# Design review: a nanobody against ThiS

The target was ThiS from Natronospirillum, a small sulfur carrier protein of thiamine biosynthesis. Its site comprised an exposed strand, the end of a helix and the adjoining loops.

Target sequence: MSTARQTHTEQDIIKVSVQGARHRLPAGQTLSDALTELGLIGTGSQSGGVALAVNQEVVPASEWPQRTLVDGDQIQLFQAIAGG

Starting nanobody (VHH): DVQLVESGGGLVQPGGSLRLSCAASGRPVSGLPNGWFRQAPGKAREFVVAINRRGNTADAVSLEGRFTISRDNAKNTVYLQINSLRPEDTAVYYCASTGSRLFYTVIDAAYVDYWGQGTLVTVSS

In silico complex, binder last:
Amino acid sequence: MSTARQTHTEQDIIKVSVQGARHRLPAGQTLSDALTELGLIGTGSQSGGVALAVNQEVVPASEWPQRTLVDGDQIQLFQAIAGG
Amino acid sequence: DVQLVESGGGLVQPGGSLRLSCAASGRPVSGLPNGWFRQAPGKAREFVVAINRRGNTADAVSLEGRFTISRDNAKNTVYLQINSLRPEDTAVYYCASTGSRLFYTVIDAAYVDYWGQGTLVTVSS
Repeated sequence: MSTARQTHTEQDIIKVSVQGARHRLPAGQTLSDALTELGLIGTGSQSGGVALAVNQEVVPASEWPQRTLVDGDQIQLFQAIAGG
Repeated sequence: DVQLVESGGGLVQPGGSLRLSCAASGRPVSGLPNGWFRQAPGKAREFVVAINRRGNTADAVSLEGRFTISRDNAKNTVYLQINSLRPEDTAVYYCASTGSRLFYTVIDAAYVDYWGQGTLVTVSS
């Protein structure tokens, strides 16, 4: 009478903190993907003067498409304050 | 124009659970971000939980996962489930919405476009 139990991998969810809000995101997203989905940067690719740190280490915008997020990552956004 | 009406607040005992409702009109809750904030006496309004247009959620780290958001598109209503209630959860709870698809606009109170009137939750001490 027992049917075979369907095994299936649920999508892995990671928890990433952004400015004190914990986000539940699918595993495997890059920093660029996550920021776009969350609406934290625009899709126009022009810099708006936003700087970003992951785990207290600044991540240049050129690296955002390649930085894969992992569970527990802490992201801080701040407006870059130009010295001039 | 968007109107948000919260309900479900009341007096509850510590350790209990409560479900708040936010009935929306003027706009579907589907396809846009929705969120909940709260304001305790003498404190600033703070972010609690939000859901983006795709169903992904965010919650305030300080609240330790005790708050869950969901929505019912057929009833155009957003819900807040509060579990393991504590006296410090006593606050007025506000539903928040925005005309933007950007999720951050319901996580930072400065970017919220629409607020409900609030519903009071009191947890006995």

Residues are numbered sequentially along each chain, not by an antibody scheme. All structures and binding outcomes here came from computation, and none was measured.

In the starting model, the binder's T57, D59 and V61 made backbone hydrogen bonds to the target's R24, R22 and G20, respectively. The binder's R54 and N56 reached target E37, while its CDR3 residues L102, F103 and Y104 lay against target H23 and L38 to L40. Each candidate was built on the running best, initially this design.

## CDR2 and the target strand

Against the running best, D59T+F103Y likely lost on binding. The binder's D59, in CDR2, had packed on target R22 and formed a salt bridge with it, and F103, in CDR3, had packed on target H23 and L38. The candidate had no reliable pose. Losing the charge or adding a hydroxyl beside L38 could each have been responsible.

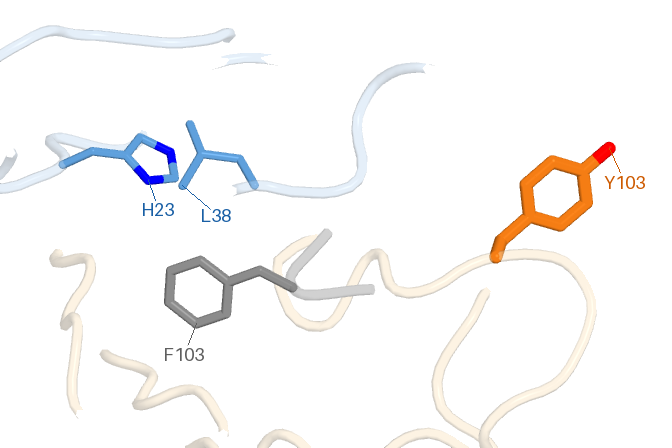
F103Y near target H23 and L38, laid onto the earlier pose, with the old side chain gray, the new one orange and target residues blue. Here and below, any dashes link polar atoms that lie close in one sampled model; some don't hold up in repeat predictions, and the text doesn't count them.

Once D59S was made alone, the predicted interaction was undermined, and again no dependable pose emerged. Serine could in principle have kept the backbone hydrogen bond to target R22, but it is short and uncharged. This suggested that the aspartate side chain itself helped hold the binder in place.

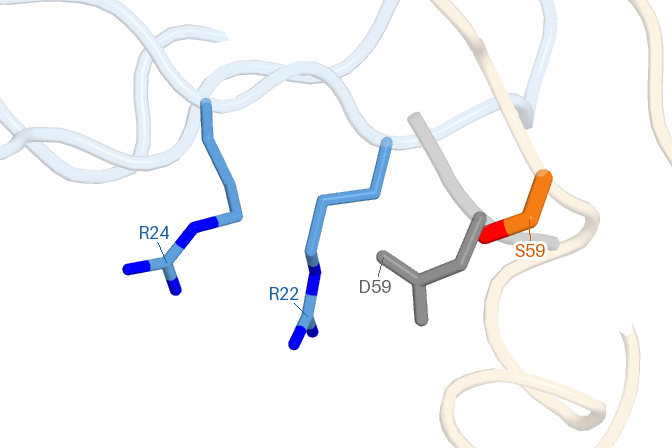
D59S with target R22 and R24.

For T57L, the computed consequence for complex formation was essentially no difference. The binder's T57 had paired its backbone with target R24, whereas leucine only grazed R22, H23 and R24. The binder's N52 gained a hydrogen bond to the target L38 backbone, N56 packed on L38 and I107 on target A21, but Y104 lost its backbone bond to L38. These shifts may have cancelled out, and T57 stayed.

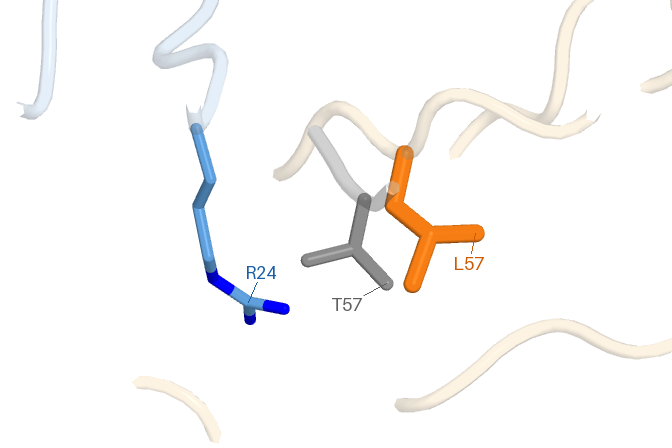
T57L with target R24.

The D59N variant was predicted to engage the target less strongly than the running best, and it could not be placed with confidence. Asparagine has nearly the shape of aspartate and can still form hydrogen bonds, so the likeliest missing ingredient was the negative charge facing target R22.

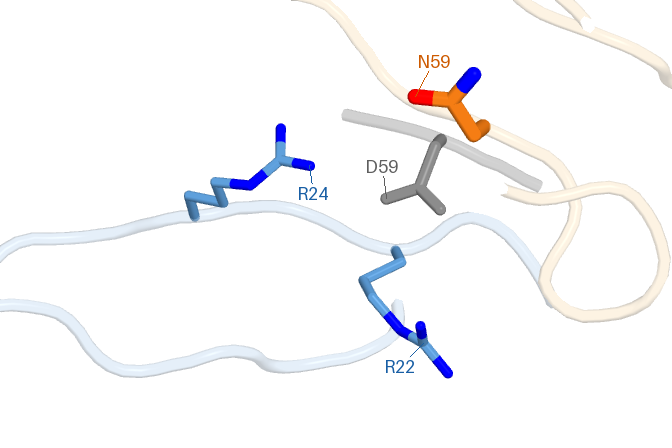
D59N with target R22 and R24.

## CDR3, CDR2 and the rim of the site

Against the running best, T98S likely won on binding, and it was carried forward. Neither threonine nor serine at this CDR3 position touched the target consistently, so contacts did not explain the gain. An effect on loop shape was possible but unproven.

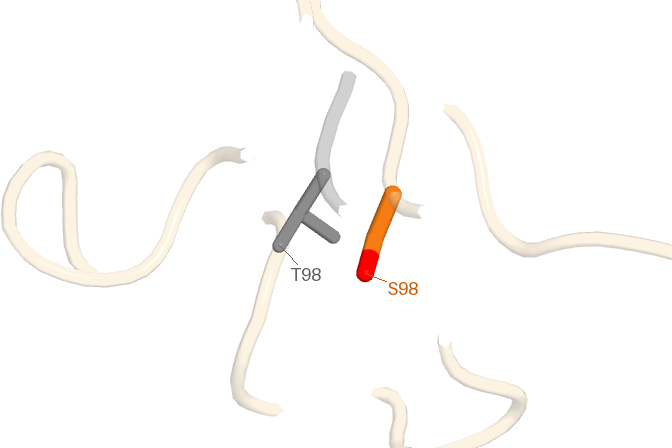
T98S, with no target residue close enough to be drawn.

With N56Q+L102F in place, the modelled interaction was strengthened, and both replacements were kept. The binder's N56, which by then only brushed target R24, became a glutamine that packed on target P26. In CDR3, L102 had packed on target G39, and phenylalanine extended this to L38 and T43. Glycine leaves the backbone exposed, which plausibly suited a flat ring, although neither replacement could be credited alone.

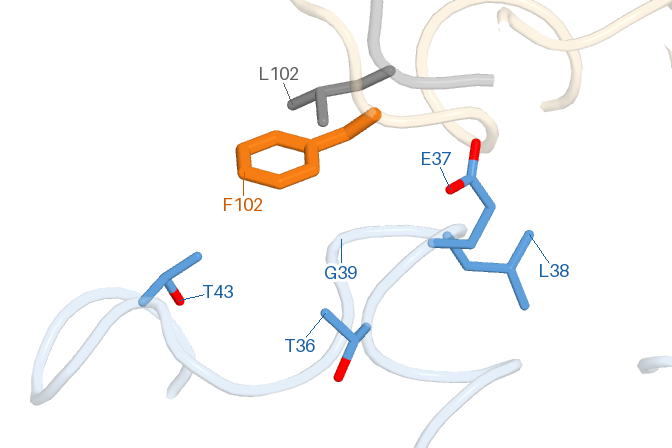
L102F with target T36, E37, L38, G39 and T43.

T57W made about no difference to predicted complex formation and was not adopted. Tryptophan kept a backbone hydrogen bond to target R24 and added packing on it, as aromatic rings often do with arginine. Elsewhere, the binder's N52 and F103 lost hydrogen bonds to target E37, and F102 left target T43. Position 57 appeared to tolerate bulk without profiting from it.

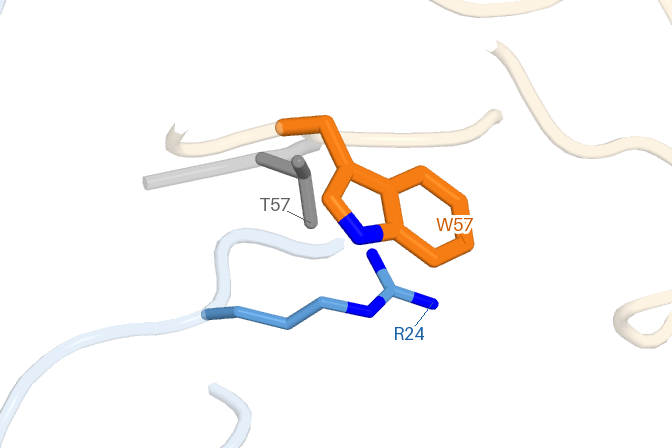
T57W with target R24.

The F103I variant was expected to engage the target more strongly, and it became the running best. The binder's F103 had packed on target H23 and L38 and bonded to the E37 backbone; isoleucine kept only the L38 packing. Binder N52 also lost its bond to E37, and F102 its contact with T43. However, the neighbouring Y104 now packed on H23 and L38, suggesting that the smaller side chain had made room for the tyrosine.

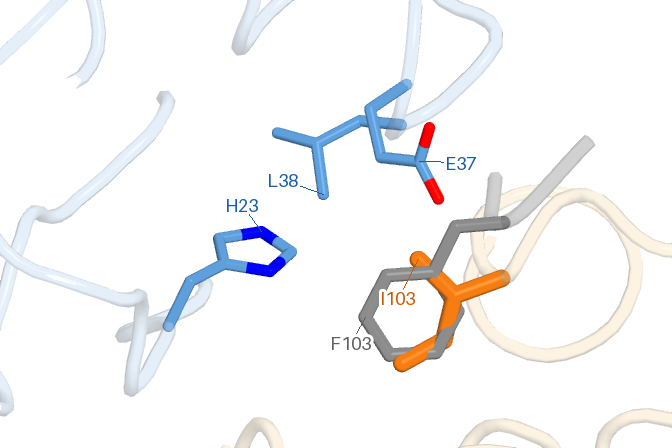
F103I with target H23, E37 and L38.

Against the running best, R54H+Q56L likely won on binding, and both CDR2 replacements were retained. The binder's R54 had formed a salt bridge with target E37, which histidine scarcely reached. Q56 had by then only skimmed target R24 and P26, whereas leucine packed on P26. A nonpolar side chain plausibly suited the proline ring, though the replacements were not separated. The E37 salt bridge was evidently dispensable in this combination.

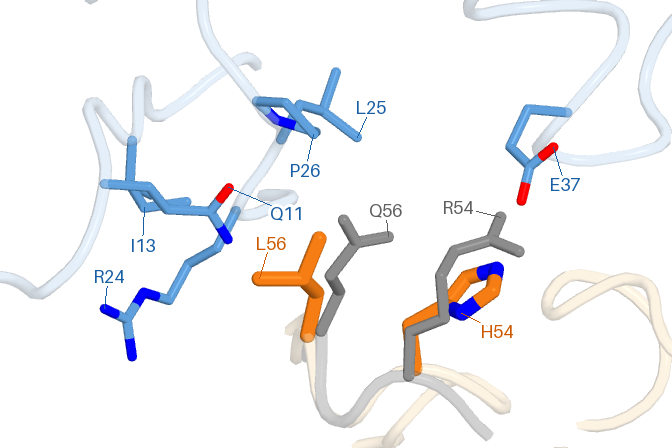
R54H+Q56L with target Q11, I13, R24, L25, P26 and E37.

## The stretch from target R22 to P26

Once D59W was made, the predicted interaction was severely undermined, with no trustworthy pose. Tryptophan removed the binder's salt bridge to target R22 and put a large ring where aspartate had packed. As with serine and asparagine, the lost charge was a probable cause, perhaps compounded here by crowding.

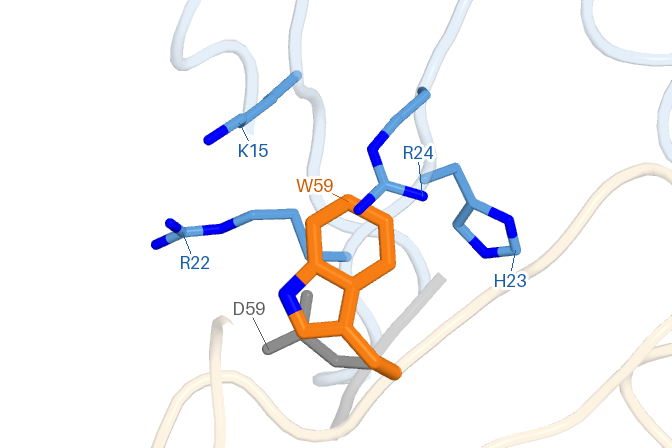
D59W with target K15, R22, H23 and R24.

For L56K+T57S, the computed consequence was a large loss in complex formation. The binder's L56 had packed on target P26 and T57 had paired with the target R24 backbone, but the candidate had no well-defined pose. Lysine may have been repelled by R24, and serine favors strand geometry less than threonine does. Since T57L and T57W had been tolerated, lysine was the stronger suspect, though it was not tested alone.

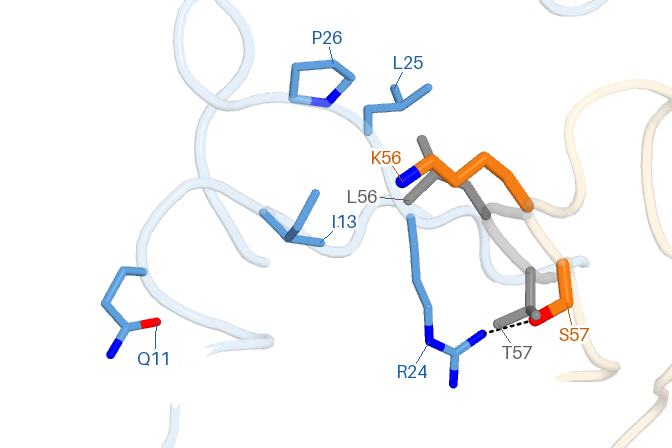
L56K+T57S with target Q11, I13, R24, L25 and P26.

The A58H variant was predicted to engage the target far less strongly than the running best. The binder's A58 had packed on target H23, between the backbone-paired T57 and D59. With histidine there, no convincing pose was found. The space probably accommodated a methyl group but not a ring, which would have pushed the paired backbones apart.

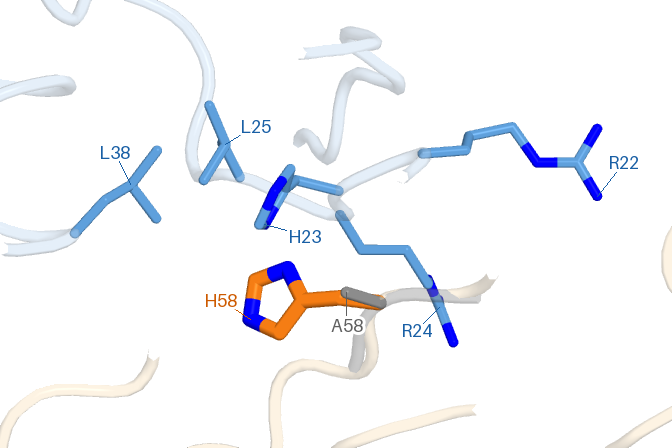
A58H laid onto the earlier pose, with target R22, H23, R24, L25 and L38.

## The helix end and the strand beside it

Against the running best, F102R+I107D likely lost on binding by a wide margin. The binder's F102 had packed on target L38 and G39; arginine packed on G39 and bonded to its backbone but gave up L38. Further along CDR3, I107 had lightly touched target A21 and H23, while aspartate barely reached Q19. Binder N52 regained a bond to target E37, but Y104 lost its hydrogen bonds to target V18, H23 and L38. Either new charge, near a largely nonpolar patch, might have unseated the tyrosine.

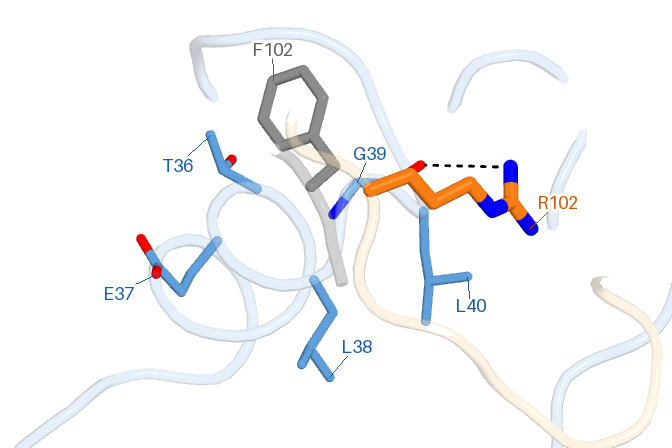
F102R with target T36, E37, L38, G39 and L40.

With L56I+F102Y in place, the modelled interaction was greatly weakened. The binder's isoleucine packed on target R24 instead of P26, and tyrosine kept the phenylalanine's contacts with target L38 and G39 while adding E37. These modest shifts did not readily explain so large a drop. Leaving P26, or bringing a hydroxyl into the contact, may have contributed.

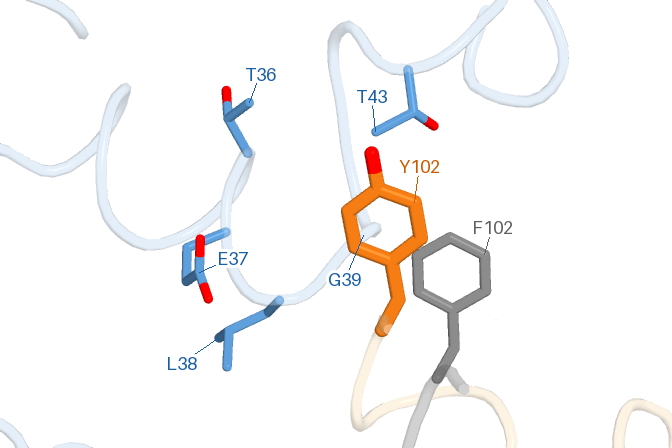
F102Y with target T36, E37, L38, G39 and T43.

D59N+Y104E brought a large predicted loss in complex formation and left no credible pose. Besides removing the salt bridge to target R22, it replaced the binder's Y104, which had packed on target H23, L38 and L40 and hydrogen-bonded to H23 and the backbones of V18 and L38. Glutamate seemed ill suited to that nonpolar setting, but D59N had already been harmful alone, so the share due to Y104E remained unknown.

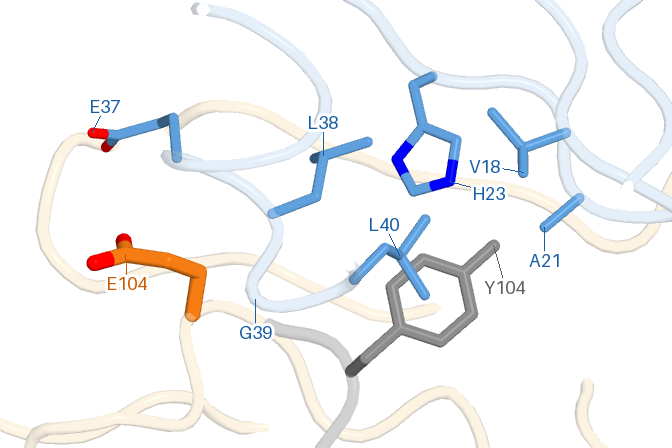
Y104E laid onto the earlier pose, with target V18, A21, H23, E37, L38, G39 and L40.

The R53Y+T57D variant was expected to engage the target less strongly than the running best. In CDR2, R53 had hardly touched target E37, whereas tyrosine hydrogen-bonded to it. Aspartate at 57 kept the backbone pairing with target R24 and added a salt bridge, but binder D59 stopped packing on target R22. The new polar contacts may not have repaid the cost of shedding water and disturbing D59.

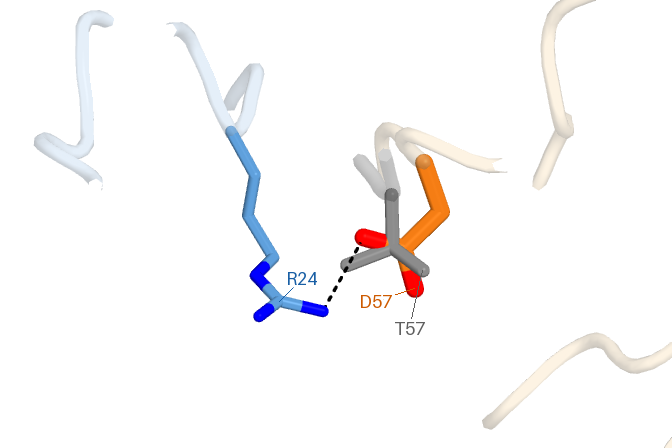
T57D with target R24.

## What the target wanted from a binder

The best design overall carried R54H+N56L+T98S+L102F+F103I. It had a confidently modelled interface and was predicted to bind far better than the start.

Final nanobody: DVQLVESGGGLVQPGGSLRLSCAASGRPVSGLPNGWFRQAPGKAREFVVAINRHGLTADAVSLEGRFTISRDNAKNTVYLQINSLRPEDTAVYYCASSGSRFIYTVIDAAYVDYWGQGTLVTVSS

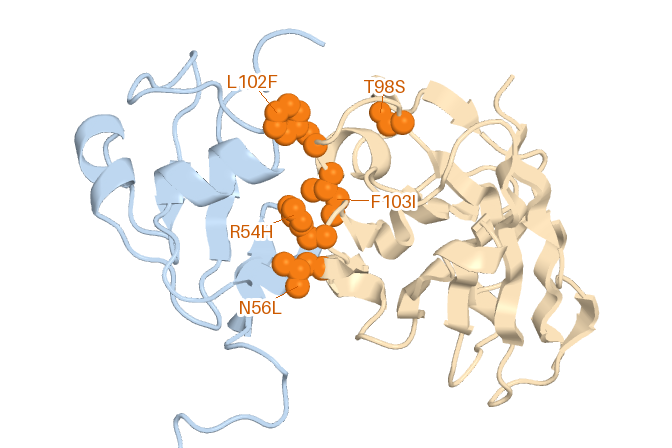
The whole final complex, with the target pale blue, the binder pale orange and side chains that differ from the start as orange spheres.

Along the target strand, the predictions favored backbone pairing from binder T57, D59 and V61 to target R24, R22 and G20, with framework F47 and V61 packing on target A21. The clearest side-chain preferences were aspartate at binder 59, facing R22, and a small residue at 58, against H23. Position 57 accepted leucine or tryptophan without benefit. Leucine at 56 suited target P26, though the evidence came from paired replacements.

At the helix end, the predictions favored nonpolar cover for target L38 to L40: phenylalanine at binder 102, the smaller isoleucine at 103, and tyrosine at 104 supplying both packing and hydrogen bonds. Serine was preferred to threonine at 98 for reasons that remained unclear.

The predictions argued most directly against removing the charge at binder 59 or adding bulk at 58. Candidates with new charges at 56, 57, 102, 104 or 107, or with the seemingly conservative L56I+F102Y, also fared worse, although always with paired replacements. Extra hydrogen bonds or salt bridges to target E37 and R24 were no guarantee of better predicted binding.